Reading a minibinder interface on a DinB family protein

A glutamate on a surface loop was the most distinctive residue of this site, with several binder residues gathered around it. The target was a DinB family protein from Bacteroidota, and the binder was a helical minibinder of 75 residues. All structures and binding effects described here were computed, and none was measured.

Target sequence: MTKQYFTALAAYNSWANDKAMAWLGQINDTQWDQSFTSSFGSIRQTAAHIASAEKIWIDFWTETPSPIYLSADFQGSKNELINIWKTASSGMLDFIKNCPEESYNDPVTFVYPRGGSGQLLYWQTFAHSMNHSTYHRGQLVNLLRQAGFIELSSIDLATYYLTTHQSQ

Starting binder: QLTKEQVAGLTPKEKKARLRKLFYILKRALDALAPYKAAGPAKVAQRIIKSIRENIRKILKNMKWVTGKKYTAKI

This is the structural model for those sequences.
Amino acid sequence: MTKQYFTALAAYNSWANDKAMAWLGQINDTQWDQSFTSSFGSIRQTAAHIASAEKIWIDFWTETPSPIYLSADFQGSKNELINIWKTASSGMLDFIKNCPEESYNDPVTFVYPRGGSGQLLYWQTFAHSMNHSTYHRGQLVNLLRQAGFIELSSIDLATYYLTTHQSQ
Amino acid sequence: QLTKEQVAGLTPKEKKARLRKLFYILKRALDALAPYKAAGPAKVAQRIIKSIRENIRKILKNMKWVTGKKYTAKI
Repeated sequence: MTKQYFTALAAYNSWANDKAMAWLGQINDTQWDQSFTSSFGSIRQTAAHIASAEKIWIDFWTETPSPIYLSADFQGSKNELINIWKTASSGMLDFIKNCPEESYNDPVTFVYPRGGSGQLLYWQTFAHSMNHSTYHRGQLVNLLRQAGFIELSSIDLATYYLTTHQSQ
Repeated sequence: QLTKEQVAGLTPKEKKARLRKLFYILKRALDALAPYKAAGPAKVAQRIIKSIRENIRKILKNMKWVTGKKYTAKI
């Protein structure tokens, strides 16, 4: 039951990320870097935050001794960021999908970008990482719309279930 | 990751559980490494590759501490 729940949400997270990445491939450099009054200031910075978070959780889950936070002001190309995000998105799905349920209550140690550490259970970090991406994908959709990109479609969880036949 | 001393303090049941987890995270780290290597020589990708390789080496070392056997992987 619990493994089925997290596996289904990880598959959704991957599907929603694929939609978002496809939209990012369709905008121009002016839209990519346009400034907004928002949490991260631009589509680029918002996408970098999502990709960085998804990647860093893989580092924590695999017990990486020197985890790498991507810069909050990512300086690589859009294609470089999308490749990092695609890799992290696939890696999150694979880790969550194949994680044995007996490991769900094992501790995960994580570190903050400015120092300090915390500890949560694997299942809590699965929930957090996917919830965090959902929160910021909502911000990303809003910024895309404000930048004049109109080829958006729903990435609601219910839309995913209704259009992909996951429950059958 | 555990230190050598922490591994030495594990019971046989705990060592078995730890080894199972080490195999799992090793698999995940190897699978994470391959796409970055395929993406080419971008600066950001090279930093990530170095970090994953360092992690894999530490995982293999931990596995040796748990079992007394040497493990290798192509990285």

That glutamate, Glu63, met the binder's N-terminus and second helix, which ran on past target Phe95 toward Ile84 and Thr87. The binder's third helix followed the target from Thr62 to Ile68. Each step mutated the working design, meaning the best binder so far, and was judged against it.

1. Y24R+I25R put two arginines into the second helix. Binder Tyr24 had rested against target Phe95, Asn98 and Cys99, hydrogen bonding to the backbone there, while Ile25 had touched target Thr62 and Glu63. I'd call the pair a heavy loser for predicted binding. The variant could not be placed reliably on the target and was dropped. Flexible, charged side chains were probably poor substitutes for aromatic and aliphatic packing.

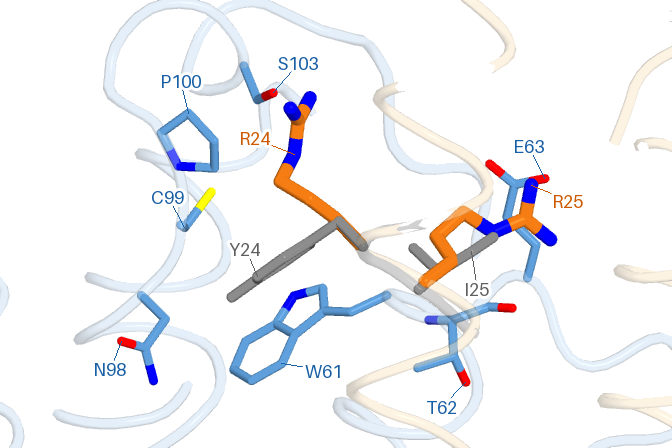
Y24R+I25R is laid onto the earlier pose near target Thr62, Glu63 and Asn98, with old side chains gray, new ones orange and target residues blue. Throughout, dashed lines are the polar contacts of just the one model drawn; some don't hold up in repeat predictions, and the text doesn't count them.

2. R18E+Y24F reversed the charge of binder Arg18, a second-helix residue salt-bridged to target Glu63, and removed the hydrogen-bonding hydroxyl of binder Tyr24. Note on this pair: predicted binding went down sharply. No dependable complex emerged. Repulsion from Glu63 was a plausible cause, though the missing hydroxyl may also have mattered.

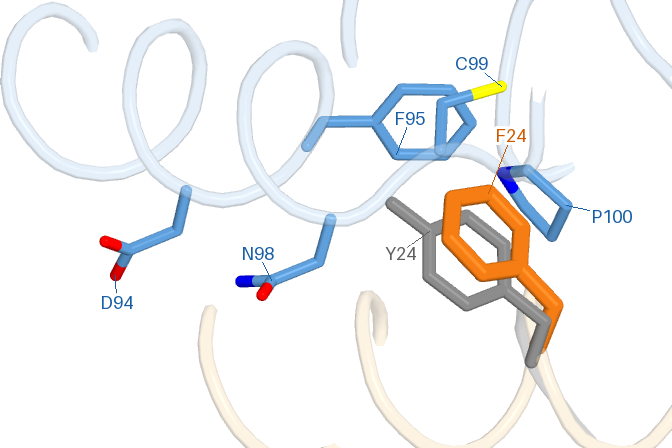
Y24F is overlaid on the earlier pose beside target Phe95, Asn98 and Cys99.

3. Q1M replaced the binder's first residue, a loop glutamine that had lain against target Glu63 and hydrogen bonded with it. The thing to know about Q1M was that it strengthened the modelled interaction, so it entered the working design. Met1 kept the packing and the hydrogen bond from its own backbone, but lost the bond to the backbone of Glu63. Binder Lys21 traded a salt bridge with target Asp106 for a hydrogen bond to Tyr122. These shifts did not clearly explain the gain.

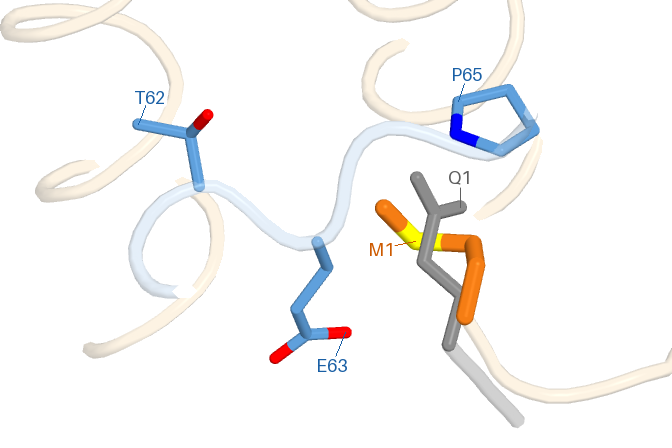
Q1M is shown with target Thr62, Glu63 and Pro65.

4. A29Y+N55L changed both interface helices. Binder Ala29 had only grazed target Thr62, whereas Asn55, in the third helix, had hydrogen bonded to target Thr64 and the Thr62 backbone while leaning on Pro65. Per the model, the pair probably impaired recognition severely, leaving no trustworthy placement. Leucine could not supply those hydrogen bonds, and tyrosine may have been too bulky for the space.

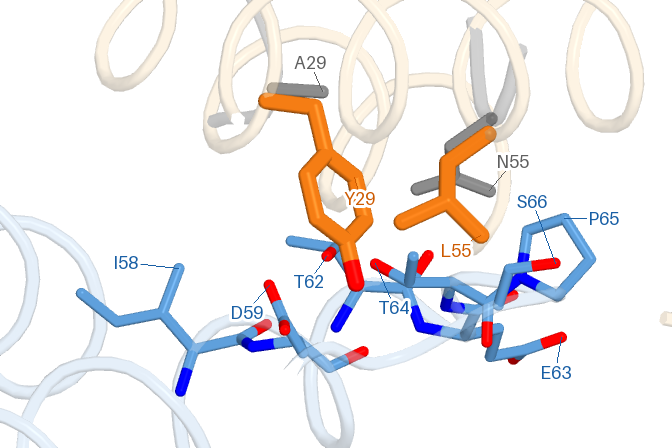
A29Y+N55L is superimposed on the earlier pose near target Thr62, Thr64 and Pro65.

5. I25M+R28N altered neighboring turns of the second helix, where Ile25 had contacted target Thr62 and Glu63, and Arg28 had lain against target Phe95. Probably, going by the prediction, this left the binder holding on far less tightly. Its position on the target became uncertain. Asparagine's smaller nonpolar surface was one suspect, but this step could not separate the mutations.

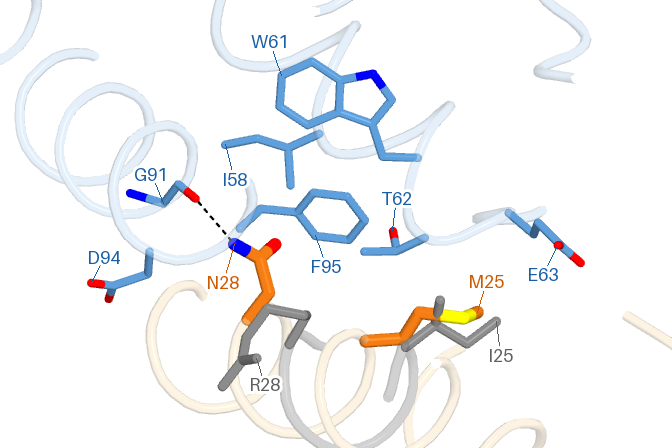
I25M+R28N appears with target Thr62, Glu63 and Phe95.

6. E54K+N55R added positive charge to the third helix. Binder Glu54 had touched target Pro65, next to the hydrogen bonds made by binder Asn55. I'd call this a loser for computed binding, by a wide margin. With no credible complex to inspect, the reason was an inference: arginine was likely too long to reproduce asparagine's close fit to the loop.

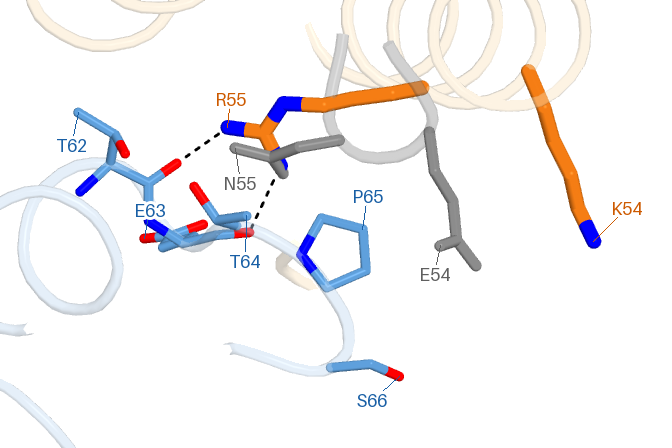
E54K+N55R is shown along target residues Thr62 to Ser66.

7. Y36F removed only the hydroxyl from binder Tyr36, which had sat against target Ile84 and Thr87 late in the second helix. Note on Y36F: expected binding fell steeply, and the binder had no well-defined placement. The contacts did not explain this, since Tyr36 had shown no hydrogen bond to the target. A conservative substitution was no guarantee of a small effect.

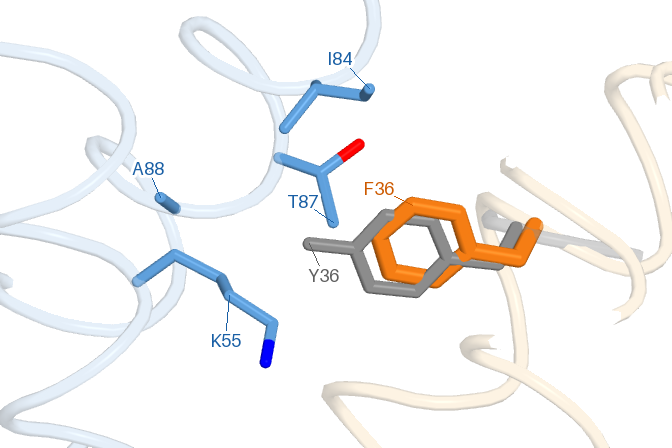
Y36F is laid onto the earlier pose beside target Ile84 and Thr87.

8. I25P+N55E replaced binder Ile25, which had packed against target Thr62 and Glu63, and binder Asn55, the hydrogen-bond partner of Thr62 and Thr64. The thing to know was that the pair greatly weakened the predicted interaction. No reliable arrangement was found. Proline may have distorted the helix, and glutamate lacked the amide that let asparagine donate hydrogen bonds.

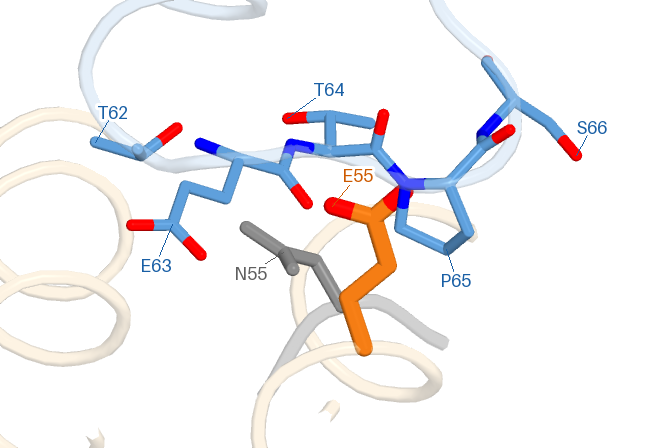
N55E is overlaid on the earlier pose near target Thr62, Glu63 and Thr64.

9. R28N, this time alone, shortened the binder side chain that had rested on target Phe95. Per the model, it probably impaired recognition badly. Asn28 still touched Phe95, so no lost partner accounted for the drop. A short polar amide perhaps suited the aromatic surface less well than arginine's hydrocarbon stem. This mutation could therefore have sufficed for the loss in step 5.

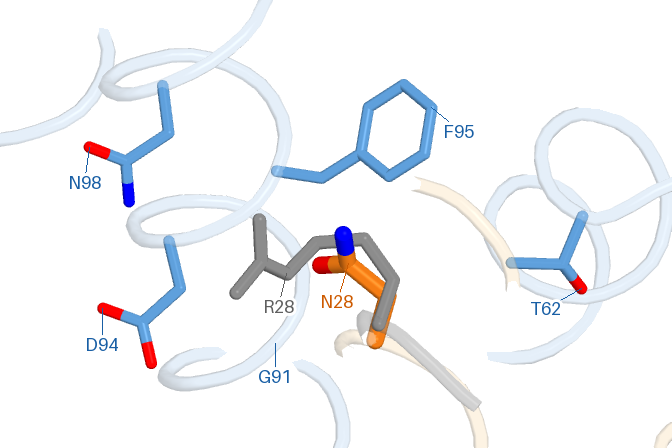
R28N is shown with target Thr62, Asp94 and Phe95.

10. R28V+A45Y changed that same neighbor of target Phe95, along with third-helix Ala45, which had made no consistent target contact. The pair probably left the binder binding far more tightly, as computed, and both mutations were carried forward. Val28 packed against target Thr62 and Phe95. Tyr45 reached target Glu80, Asn83 and Ile84, hydrogen bonding to Asn83. Binder Tyr24 also moved a hydrogen bond from the backbone of target Cys99 to that of Asp94. Valine plausibly offered the nonpolar surface that asparagine lacked, while tyrosine extended the interface, but neither was tested alone.

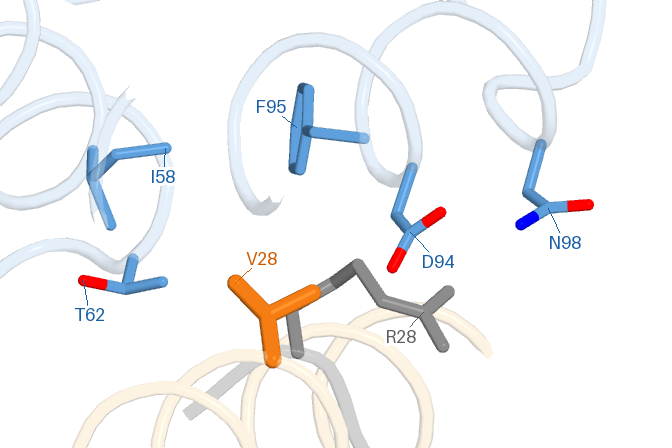
R28V appears among target Ile58, Thr62 and Phe95.

11. A17K+R47K placed lysines at second-helix Ala17, which had no lasting contact, and third-helix Arg47, which had leaned on target Ile68. I'd call the pair neutral for predicted binding, and it was not kept. Lys17 formed a salt bridge with target Asp106, Lys47 only brushed Ile68, and binder Val44 shifted from target Ile84 to Glu80. The effects might have cancelled, or each might have been negligible.

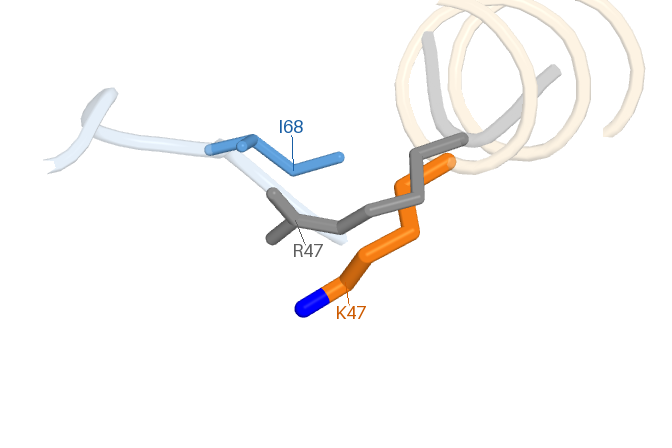
R47K is shown beside target Ile68.

12. A17K alone lengthened the binder alanine that had lacked a steady partner. Note on A17K: modelled binding stayed about where it was, and the working design was unchanged. The salt bridge to target Asp106 appeared again. Its attraction may have been offset by the cost of shedding water and restraining a flexible side chain.

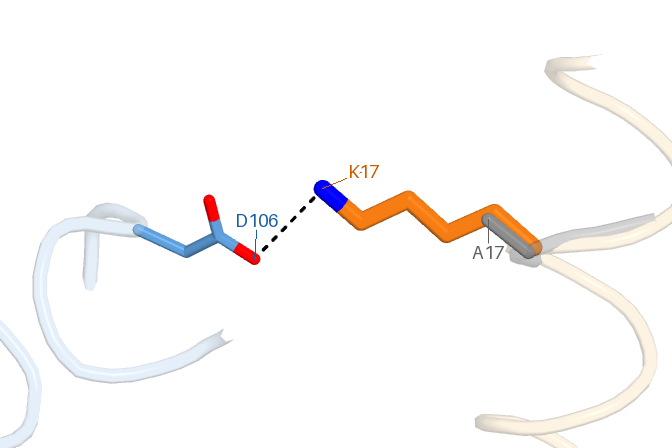
A17K is shown with target Asp106.

13. R47K+K58A trimmed two third-helix residues, Arg47 against target Ile68 and Lys58 against target Pro65. The thing to know here was that the computed interaction strengthened, and both mutations joined the working design. Each new side chain only skimmed its old partner. Elsewhere, binder Ile25 gained contact with target Phe95, binder Lys27 formed a salt bridge with target Asp94, and binder Val28 moved from Phe95 to target Ile58. Binder Tyr24 lost its hydrogen bonds to the target backbone. The binder may thus have settled into a better overall fit. Steps 11 and 12 suggested that R47K did little, but K58A was never isolated.

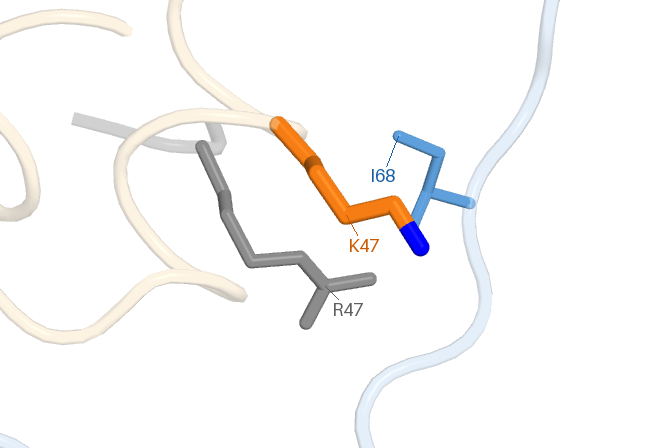
R47K appears next to target Ile68.

14. V44L+Y45M changed adjacent third-helix residues. Val44 had scarcely reached target Leu70, while Tyr45 had packed against target Phe74, Glu80 and Ile84, by now hydrogen bonding to Glu80. Probably, the pair left the binder binding much less tightly in the model, which gave no convincing complex. Methionine lacked both the ring and the hydroxyl, a likely cost, although leucine may have contributed.

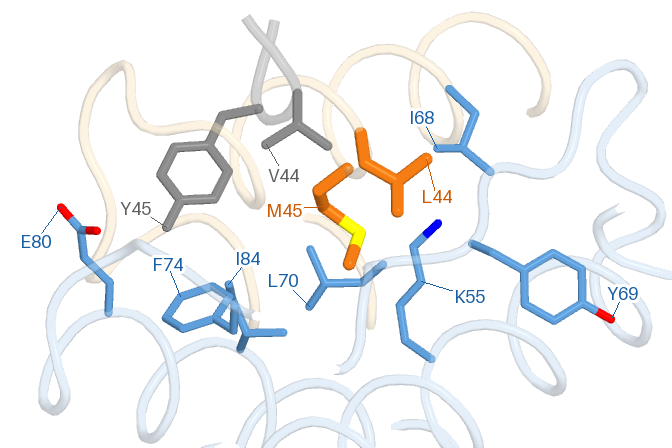
V44L+Y45M is laid onto the earlier pose near target Leu70, Phe74, Glu80 and Ile84.

15. K27R exchanged one positive residue for another in the second helix, where Lys27 had paired with target Asp94. Per the model, it probably left recognition intact, and it was not adopted. Arg27 kept the salt bridge, and binder Val28 picked up a contact with Asp94. Either positive side chain apparently served.

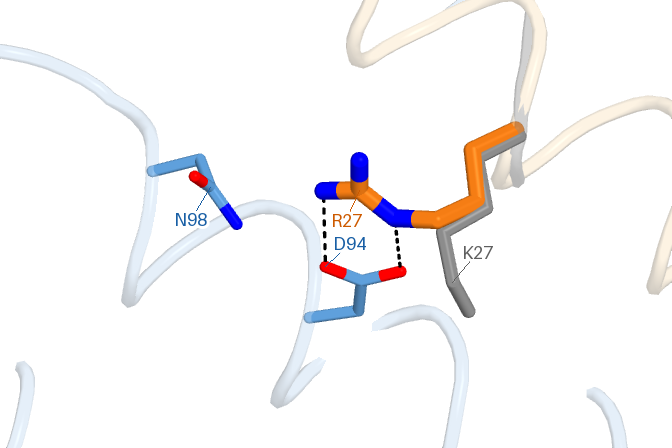
K27R is shown with target Asp94 and Asn98.

The best design overall came from step 13 and carried Q1M+R28V+A45Y+R47K+K58A. It was predicted to bind far better than the start, with a confidently modelled interface.

Final binder: MLTKEQVAGLTPKEKKARLRKLFYILKVALDALAPYKAAGPAKVYQKIIKSIRENIRAILKNMKWVTGKKYTAKI

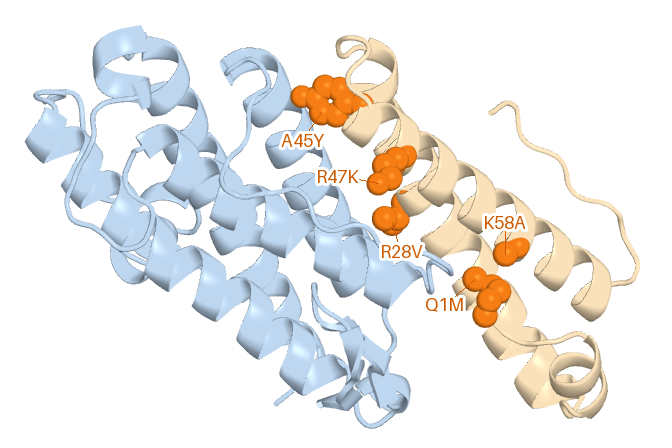
The final complex is shown with the target pale blue, the binder pale orange and side chains that differ from the start as orange spheres.

The predictions favored a binder that met the target's loop with polar groups and its helices largely with nonpolar ones. At the loop, binder Met1, Arg18 and Lys21 surrounded target Glu63, while the short amide of Asn55 hydrogen bonded to target Thr62 and Thr64. Around target Ile58, Thr62 and Phe95, the favored binder residues were aromatic Tyr24 and branched, nonpolar Ile25 and Val28. Near target Ile84, tyrosines were favored at binder positions 36 and 45. Position 27 accepted lysine or arginine, position 58 needed no long side chain, and an extra salt bridge from position 17 brought no evident benefit.

The clearest things to avoid were asparagine at binder position 28 and phenylalanine at 36, each predicted to be very costly alone. The predictions also disfavored an acid at 18 and the tested replacements of Tyr24, Ile25, Tyr45 and Asn55, though that evidence came only from paired mutations.